Changing a minibinder against a Saccharomonospora putative transcriptional regulator

The target is a putative transcriptional regulator from Saccharomonospora.

Target sequence: METSQLLKGVLDLAVLAVLRHDDGYGYDVVRRLRQAGLDDVGDASVYGTLRRLYKAGLLTTYVVASEEGPHRKYYGLNELGRERLAGSVKTWRGFAATMERLLGENS

Starting binder sequence: DSEKQEIIEEIIQLIQAYFNFRAEIADADEDEEEAEEAVEELLSDLAWDFRELLRRLERAGDSELARQIRQFIRQVFGDEEYFLSLFDAQ

In silico complex, binder last:
Amino acid sequence: METSQLLKGVLDLAVLAVLRHDDGYGYDVVRRLRQAGLDDVGDASVYGTLRRLYKAGLLTTYVVASEEGPHRKYYGLNELGRERLAGSVKTWRGFAATMERLLGENS
Amino acid sequence: DSEKQEIIEEIIQLIQAYFNFRAEIADADEDEEEAEEAVEELLSDLAWDFRELLRRLERAGDSELARQIRQFIRQVFGDEEYFLSLFDAQ
Repeated sequence: METSQLLKGVLDLAVLAVLRHDDGYGYDVVRRLRQAGLDDVGDASVYGTLRRLYKAGLLTTYVVASEEGPHRKYYGLNELGRERLAGSVKTWRGFAATMERLLGENS
Repeated sequence: DSEKQEIIEEIIQLIQAYFNFRAEIADADEDEEEAEEAVEELLSDLAWDFRELLRRLERAGDSELARQIRQFIRQVFGDEEYFLSLFDAQ
């Protein structure tokens, strides 16, 4: 089973985790996921996840414009987003612990 | 020159990201308006990065190479009017 198939179930968690430390614009989040070793995820899925989390009220946004044209929309984690991340981390750790027991490996 | 090579590799990477993004959008069962908004956000991010990379080549004394790469990027994105409006802005 490929890492990208596993990530499809938890992409929200991964994106929230990236934003915990610093705000990021869309392609910046793509780069940070890739740097963390999650490079099988589709870039469009990352952009869609950011927009979905924003619409769910978990993120803030602001725009930084270059002097002459292009701009970047930065996403940041708000209080509800931090609470969602904390809850999702707990859920993930419980799931991971269950899977480790089923697979018979020591953590 | 290692800086020049790094810039060119990043430009190629950004072009590949664009085509992969478009292919992913074409395969997705997403709302078309949402998909187009995501593409526009990507195109603005890319236009920013392309312009900075070309500026770095110009500062390094490679103005002719920067001009050639700029023309190539314009050809690659010839159908993306929004991108060109941002990329070609003065």

Every structure and every effect on binding described here is a computer prediction, not a measurement.

1. What happens when the starting binder, our first working design, changes from W to R at position 48? The mutant comes out far behind in the prediction. On the binder's second helix, W48 lies against target V64, A65, S66, P70, H71 and R72. Arginine forms hydrogen bonds to the target backbone but covers less of this patch and brings its positive charge near target R72. Both effects probably hurt, and W48 stays.

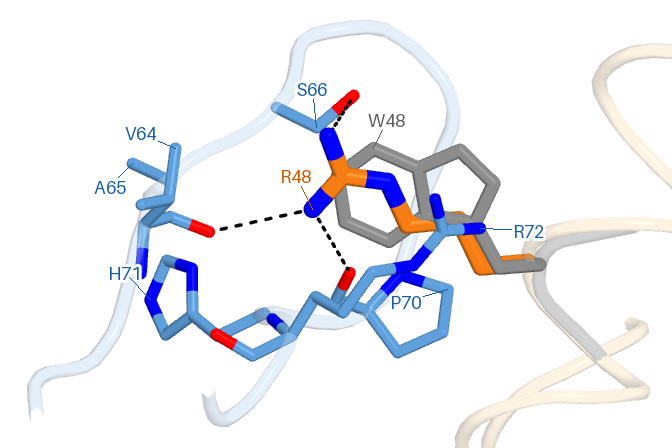
W to R at position 48, with the old side chain gray, the new one orange, and target V64, A65, S66, P70, H71 and R72 blue. These views use one predicted model apiece and draw its polar contacts as dashes; the text counts only contacts that most of the models share.

2. Does D to E at binder position 45 make a difference? The prediction puts the two designs about level. Like aspartate, the longer glutamate touches target Y25 and hydrogen-bonds to Y47 and the backbone of Y27. It adds a bond to the target's G26 backbone, while some contacts elsewhere disappear. Either acid seems to fit, and the working design keeps D45.

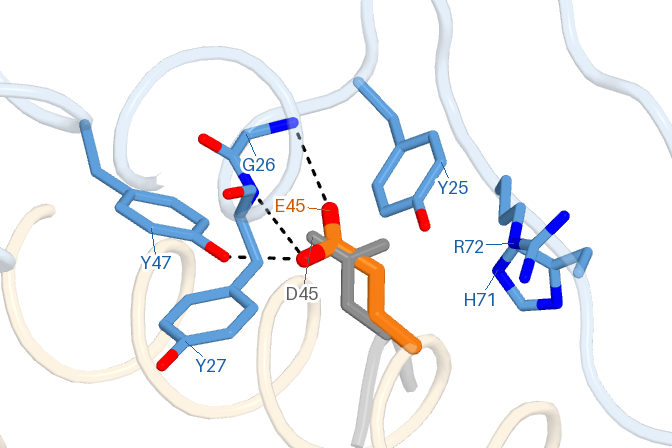
D to E at position 45, among target Y25, G26, Y27 and Y47.

3. How does the binder fare with E to W at position 24, I to M at position 25 and A to Q at position 89? It falls far behind in the prediction. Binder E24 hydrogen-bonds to the backbone of target D43, A44 and S45, at the start of a helix, where a negative charge is often welcome. Tryptophan only rests on A44. Binder M25 loses steady contact, while Q89 gains contact with target E68 and G69. The lost bonds are a plausible cause, though no change is tested alone here.

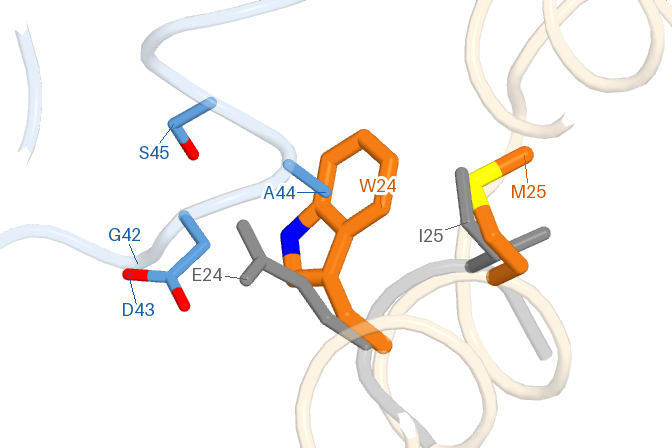
E to W at position 24 and I to M at position 25, beside target G42, D43, A44 and S45.

4. What about F to Y at position 21, E to F at position 24 and L to F at position 42? This mutant trails far behind in the prediction. Binder Y21 touches only target A44, where F21 also reaches D43 and Y47, and binder F24 cannot make glutamate's hydrogen bonds. Binder F42 adds contact with target Y27. The losses around target D43 may explain the result, but the individual effects cannot be separated.

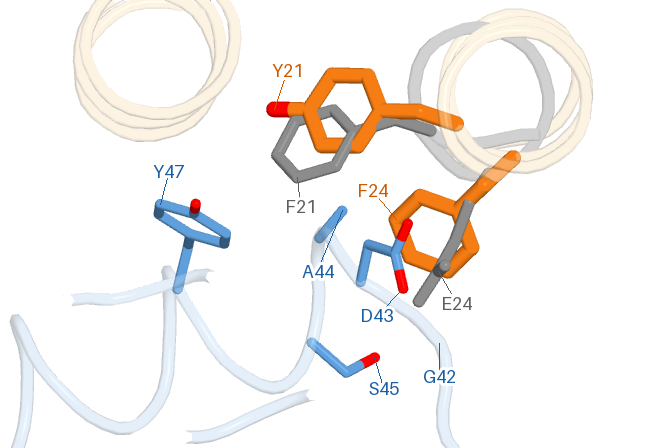
E to F at position 24 and F to Y at position 21, with target D43, A44, S45 and Y47.

5. Where does F to E at position 21 leave the binder? It comes out behind in the prediction. Glutamate trades the ring's contacts with target D43 and A44 for S45 and V46, and hydrogen-bonds to the backbone of V46 and Y47. Nearby, binder E24 loses its bond to target D43. The new polar contacts apparently do not make up for the fit of phenylalanine, which is retained.

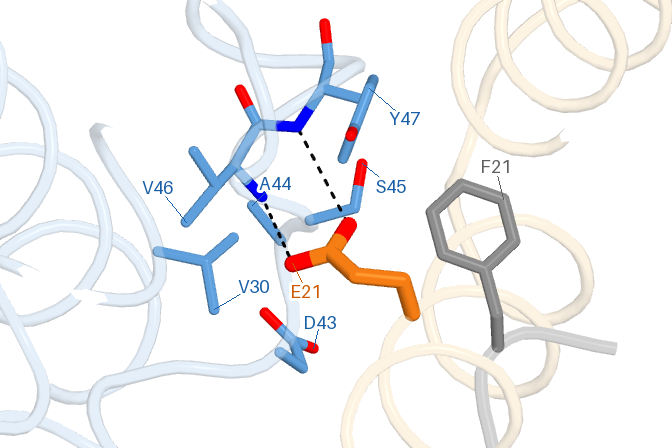
F to E at position 21, near target D43, A44, S45, V46 and Y47.

6. What does A to S at position 89 do? The predicted result is roughly a tie. Binder A89, in a loop near the chain's end, only grazes target E68 and G69. Serine adds a hydrogen bond to the E68 backbone, perhaps worth little where water can supply the same bond. The change is not carried forward.

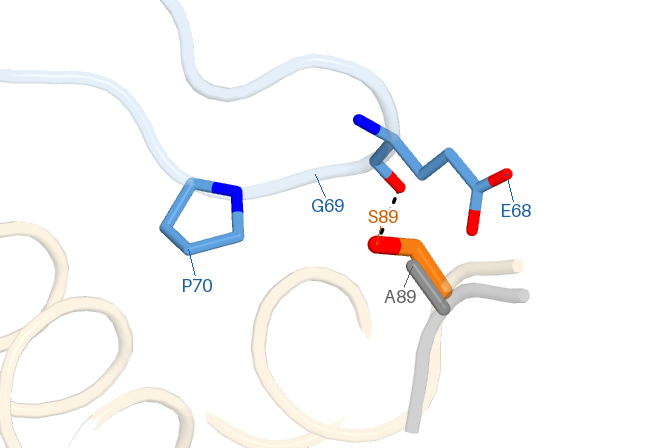
A to S at position 89, next to target E68, G69 and P70.

7. How does E to K at position 34 turn out? The prediction places it far behind the working design. Binder E34, on the second helix, forms salt bridges with target R51 and K55, whereas lysine finds no lasting partner. A positive side chain facing these positive residues is probably repelled, and E34 remains.

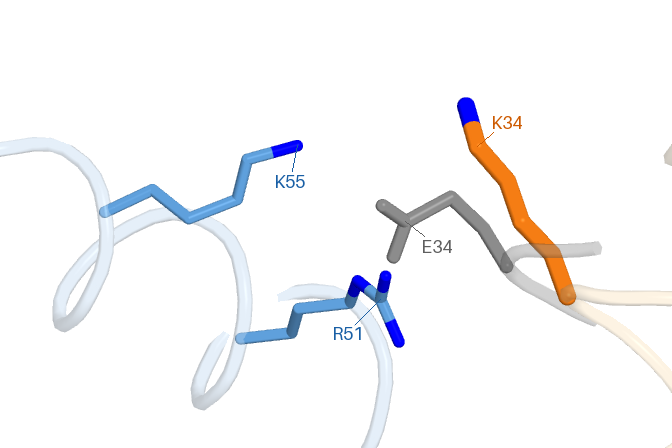
E to K at position 34, with target R51 and K55.

8. What follows from E to Q at position 24, W to Y at position 48 and Q to N at position 90? The mutant lands behind in the prediction. Binder Q24 still bonds to the backbone of target D43 and A44 but lets go of S45. The smaller ring of binder Y48 reaches only target P70 and R72, and position 90 hardly meets the target in either form. Either of the first two changes could account for the setback.

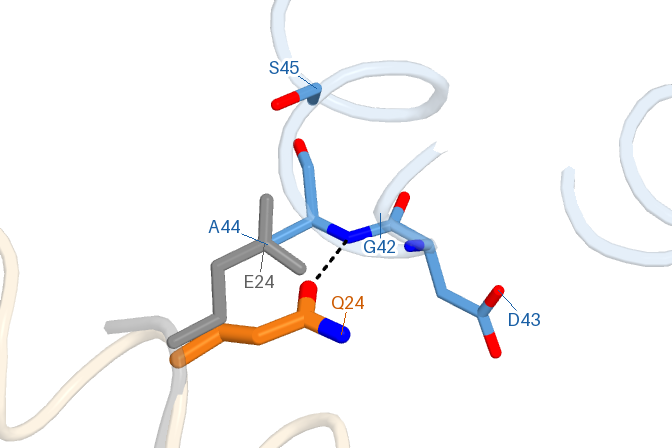
E to Q at position 24, beside target G42, D43, A44 and S45.

9. Does Q to E at position 13 matter? The mutant runs about even in the prediction. On the binder's first helix, Q13 just brushes target Y27, while glutamate forms a salt bridge with target R34. Elsewhere, binder S44 loses a hydrogen bond to target H71. A new charge pair need not bring a net gain, and the working design is unchanged.

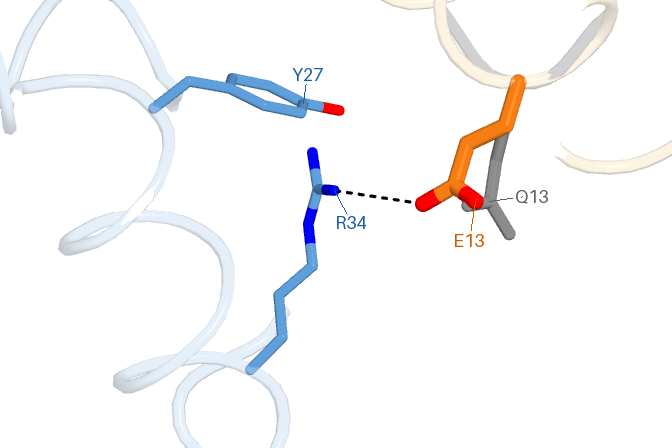
Q to E at position 13, near target Y27 and R34.

10. What if the change is E to Y at position 34? It comes out about level in the prediction and is not adopted. Tyrosine gives up the salt bridges to target R51 and K55, but lies against G48 and R51 and hydrogen-bonds to the G48 backbone. The bridges thus seem replaceable, which suggests that lysine's trouble at this binder position has much to do with its charge.

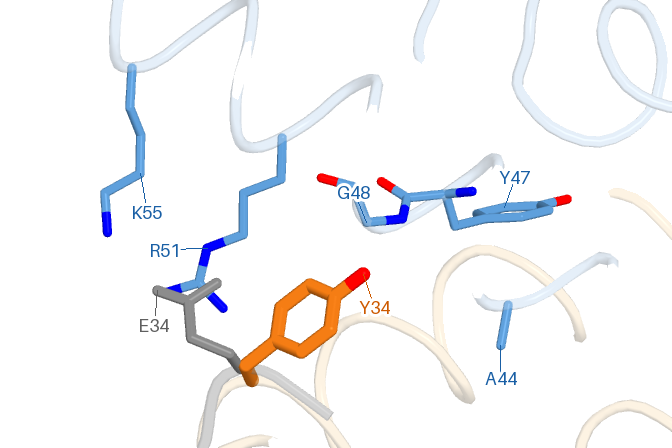
E to Y at position 34, with target G48, R51 and K55.

11. How does the binder respond to D to L at position 45? It drops far behind in the prediction. Binder D45 hydrogen-bonds to target Y47 and the Y27 backbone, which leucine's hydrocarbon side chain cannot do. The mutant has no reliably modelled placement on the target, so its contacts are unknown. Since glutamate is tolerated, the site likely needs a hydrogen-bond acceptor, a negative charge or both.

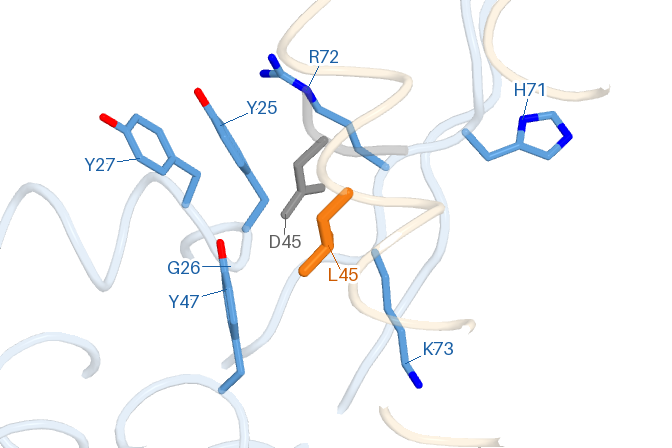
D to L at position 45, among target Y25, Y27, Y47 and R72.

12. What comes of E to S at position 10, F to L at position 21 and L to I at position 86? Together they put the mutant far behind in the prediction. Binder S10 lacks the salt bridge to target R31, and binder L21 no longer reaches target Y47, while I86 keeps the contact with target P70. Binder E34 also loses its salt bridges. With losses so scattered, no single change can take the blame.

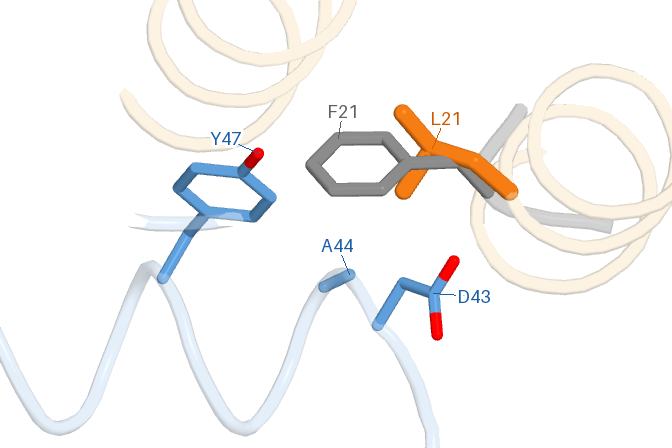
F to L at position 21, beside target D43, A44 and Y47.

13. What is the effect of D to I at position 49? In the prediction, the mutant comes out behind. Binder D49 pairs with the positive charges of target R31 and R72. Isoleucine instead leans on target Y25 and Y27, and neighbouring binder W48 slips off target V64 and A65. An acid appears to suit this spot between arginines better than a nonpolar group does.

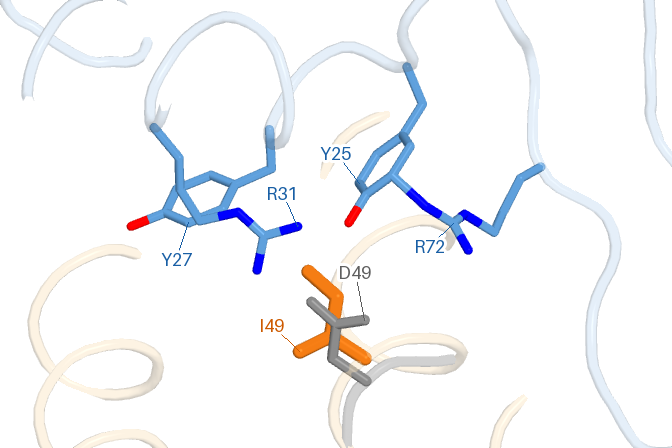
D to I at position 49, with target Y25, Y27, R31 and R72.

14. How does E to R at position 24 compare with the working design? It finishes behind in the prediction. Arginine touches target A44 but makes none of glutamate's hydrogen bonds to D43, A44 and S45. This lone change supports the idea that the backbone at the start of that target helix prefers a hydrogen-bond acceptor.

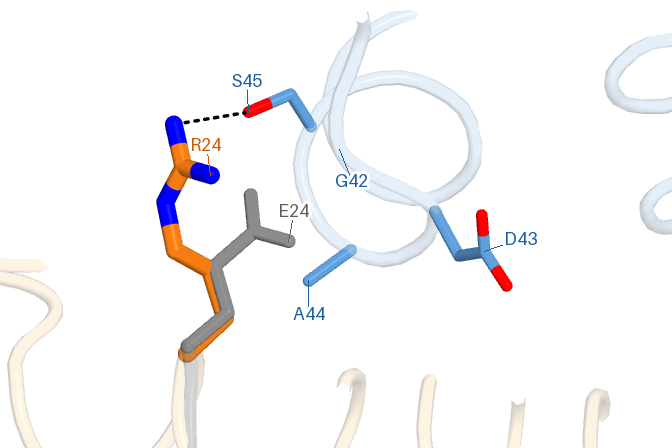
E to R at position 24, near target G42, D43, A44 and S45.

15. And F to Y at position 21 on its own? The prediction leaves this mutant far behind. Tyrosine meets the same target residues, D43, A44 and Y47, so its own contacts do not explain the drop. Binder I25 loses touch with target A44, and binder E34 and E37 lose contacts with target R51, hinting that the added hydroxyl shifts how the binder sits.

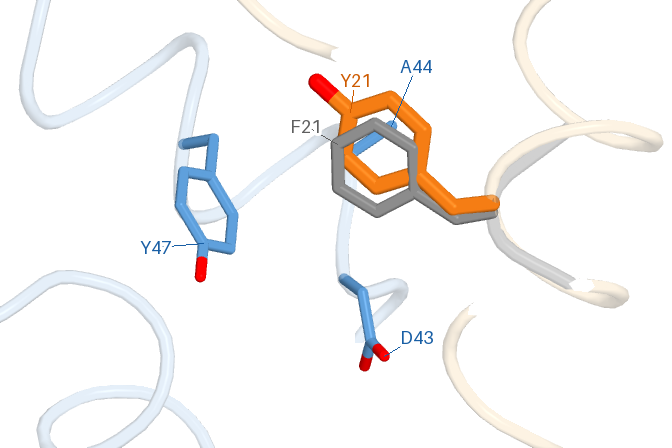
F to Y at position 21, with target D43, A44 and Y47.

16. What results from F to L at position 21, A to E at position 38 and D to S at position 49? The combination ends up far behind in the prediction. It removes the ring that meets target Y47 and the acid that pairs with target R31 and R72, and adds a charge near target Y47 and R51. The modelled complex is too uncertain to show new contacts or single out a cause. The working design is still the starting sequence.

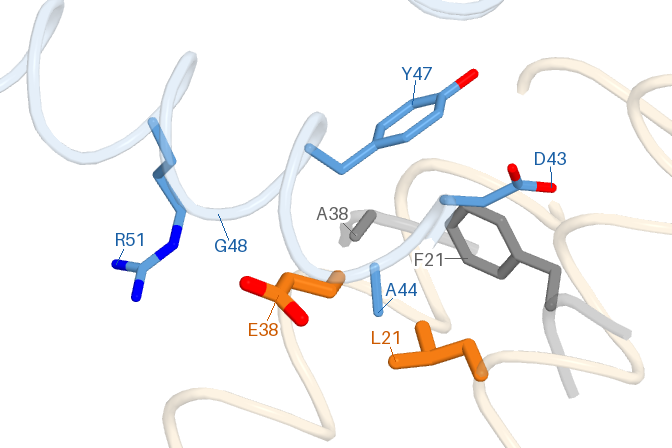
F to L at position 21 and A to E at position 38, with target D43, A44, Y47, G48 and R51.

17. Where does A to L at position 38 put the binder? It comes out ahead in the prediction. On the binder's second helix, A38 scarcely reaches target Y47 and R51, whereas leucine settles against both and against G48. The larger nonpolar side chain probably fills spare room beside the target helix, although binder E34 loses its salt bridge to target R51. This mutant becomes the working design.

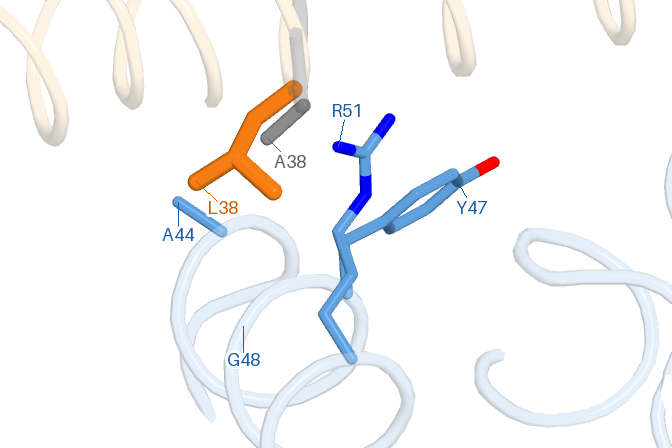
A to L at position 38, beside target A44, Y47, G48 and R51.

18. With L38 in place, what do Q to E at position 13, E to I at position 37 and L to F at position 42 bring? The mutant moves ahead in the prediction, and all three changes are kept. Binder F42 spans target Y27 and Y47, where leucine touches only Y47. Binder I37 rests against target R51 in place of a salt bridge, and E13 only skims target Y27 and R34. Binder E34 regains its bridge to target R51, and D45 gains a salt bridge and a backbone hydrogen bond with target R72. Fuller packing may be the reason, but the credit belongs to the set.

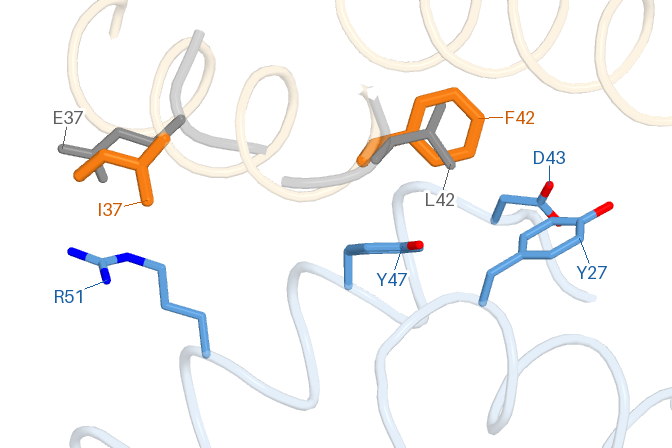
L to F at position 42 and E to I at position 37, with target Y27, D43, Y47 and R51.

The best design overall carries Q to E at position 13, E to I at position 37, A to L at position 38 and L to F at position 42. It comes out far ahead of the start in the prediction, and its interface is modelled with confidence.

Final binder sequence: DSEKQEIIEEIIELIQAYFNFRAEIADADEDEEEAEILVEEFLSDLAWDFRELLRRLERAGDSELARQIRQFIRQVFGDEEYFLSLFDAQ

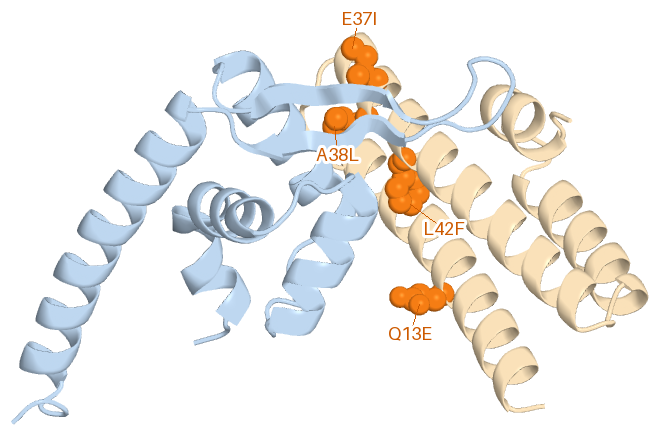
The whole final complex, with the target pale blue, the binder pale orange and the side chains that differ from the start as orange spheres.

The predictions favor a binder that lays nonpolar side chains against target Y27, Y47, G48 and R51. Leucine at binder position 38 is the only change that helps alone, while F42 and I37 arrive in a favorable group with E13. Phenylalanine is preferred at binder position 21, and tryptophan at position 48, where it covers the target patch around P70 and R72.

Around this packing, the predictions favor acids on the binder: E24 for the backbone of target D43 and A44, D or E at position 45 for target Y47 and its surroundings, and D49 for target R31 and R72. Binder position 34 accepts glutamate or tyrosine. They disfavor positive charges at binder positions 24, 34 and 48, nonpolar replacements for the acids at 45 and 49, and tyrosine or glutamate at 21. Extra polar contacts from positions 13 and 89 make little predicted difference by themselves.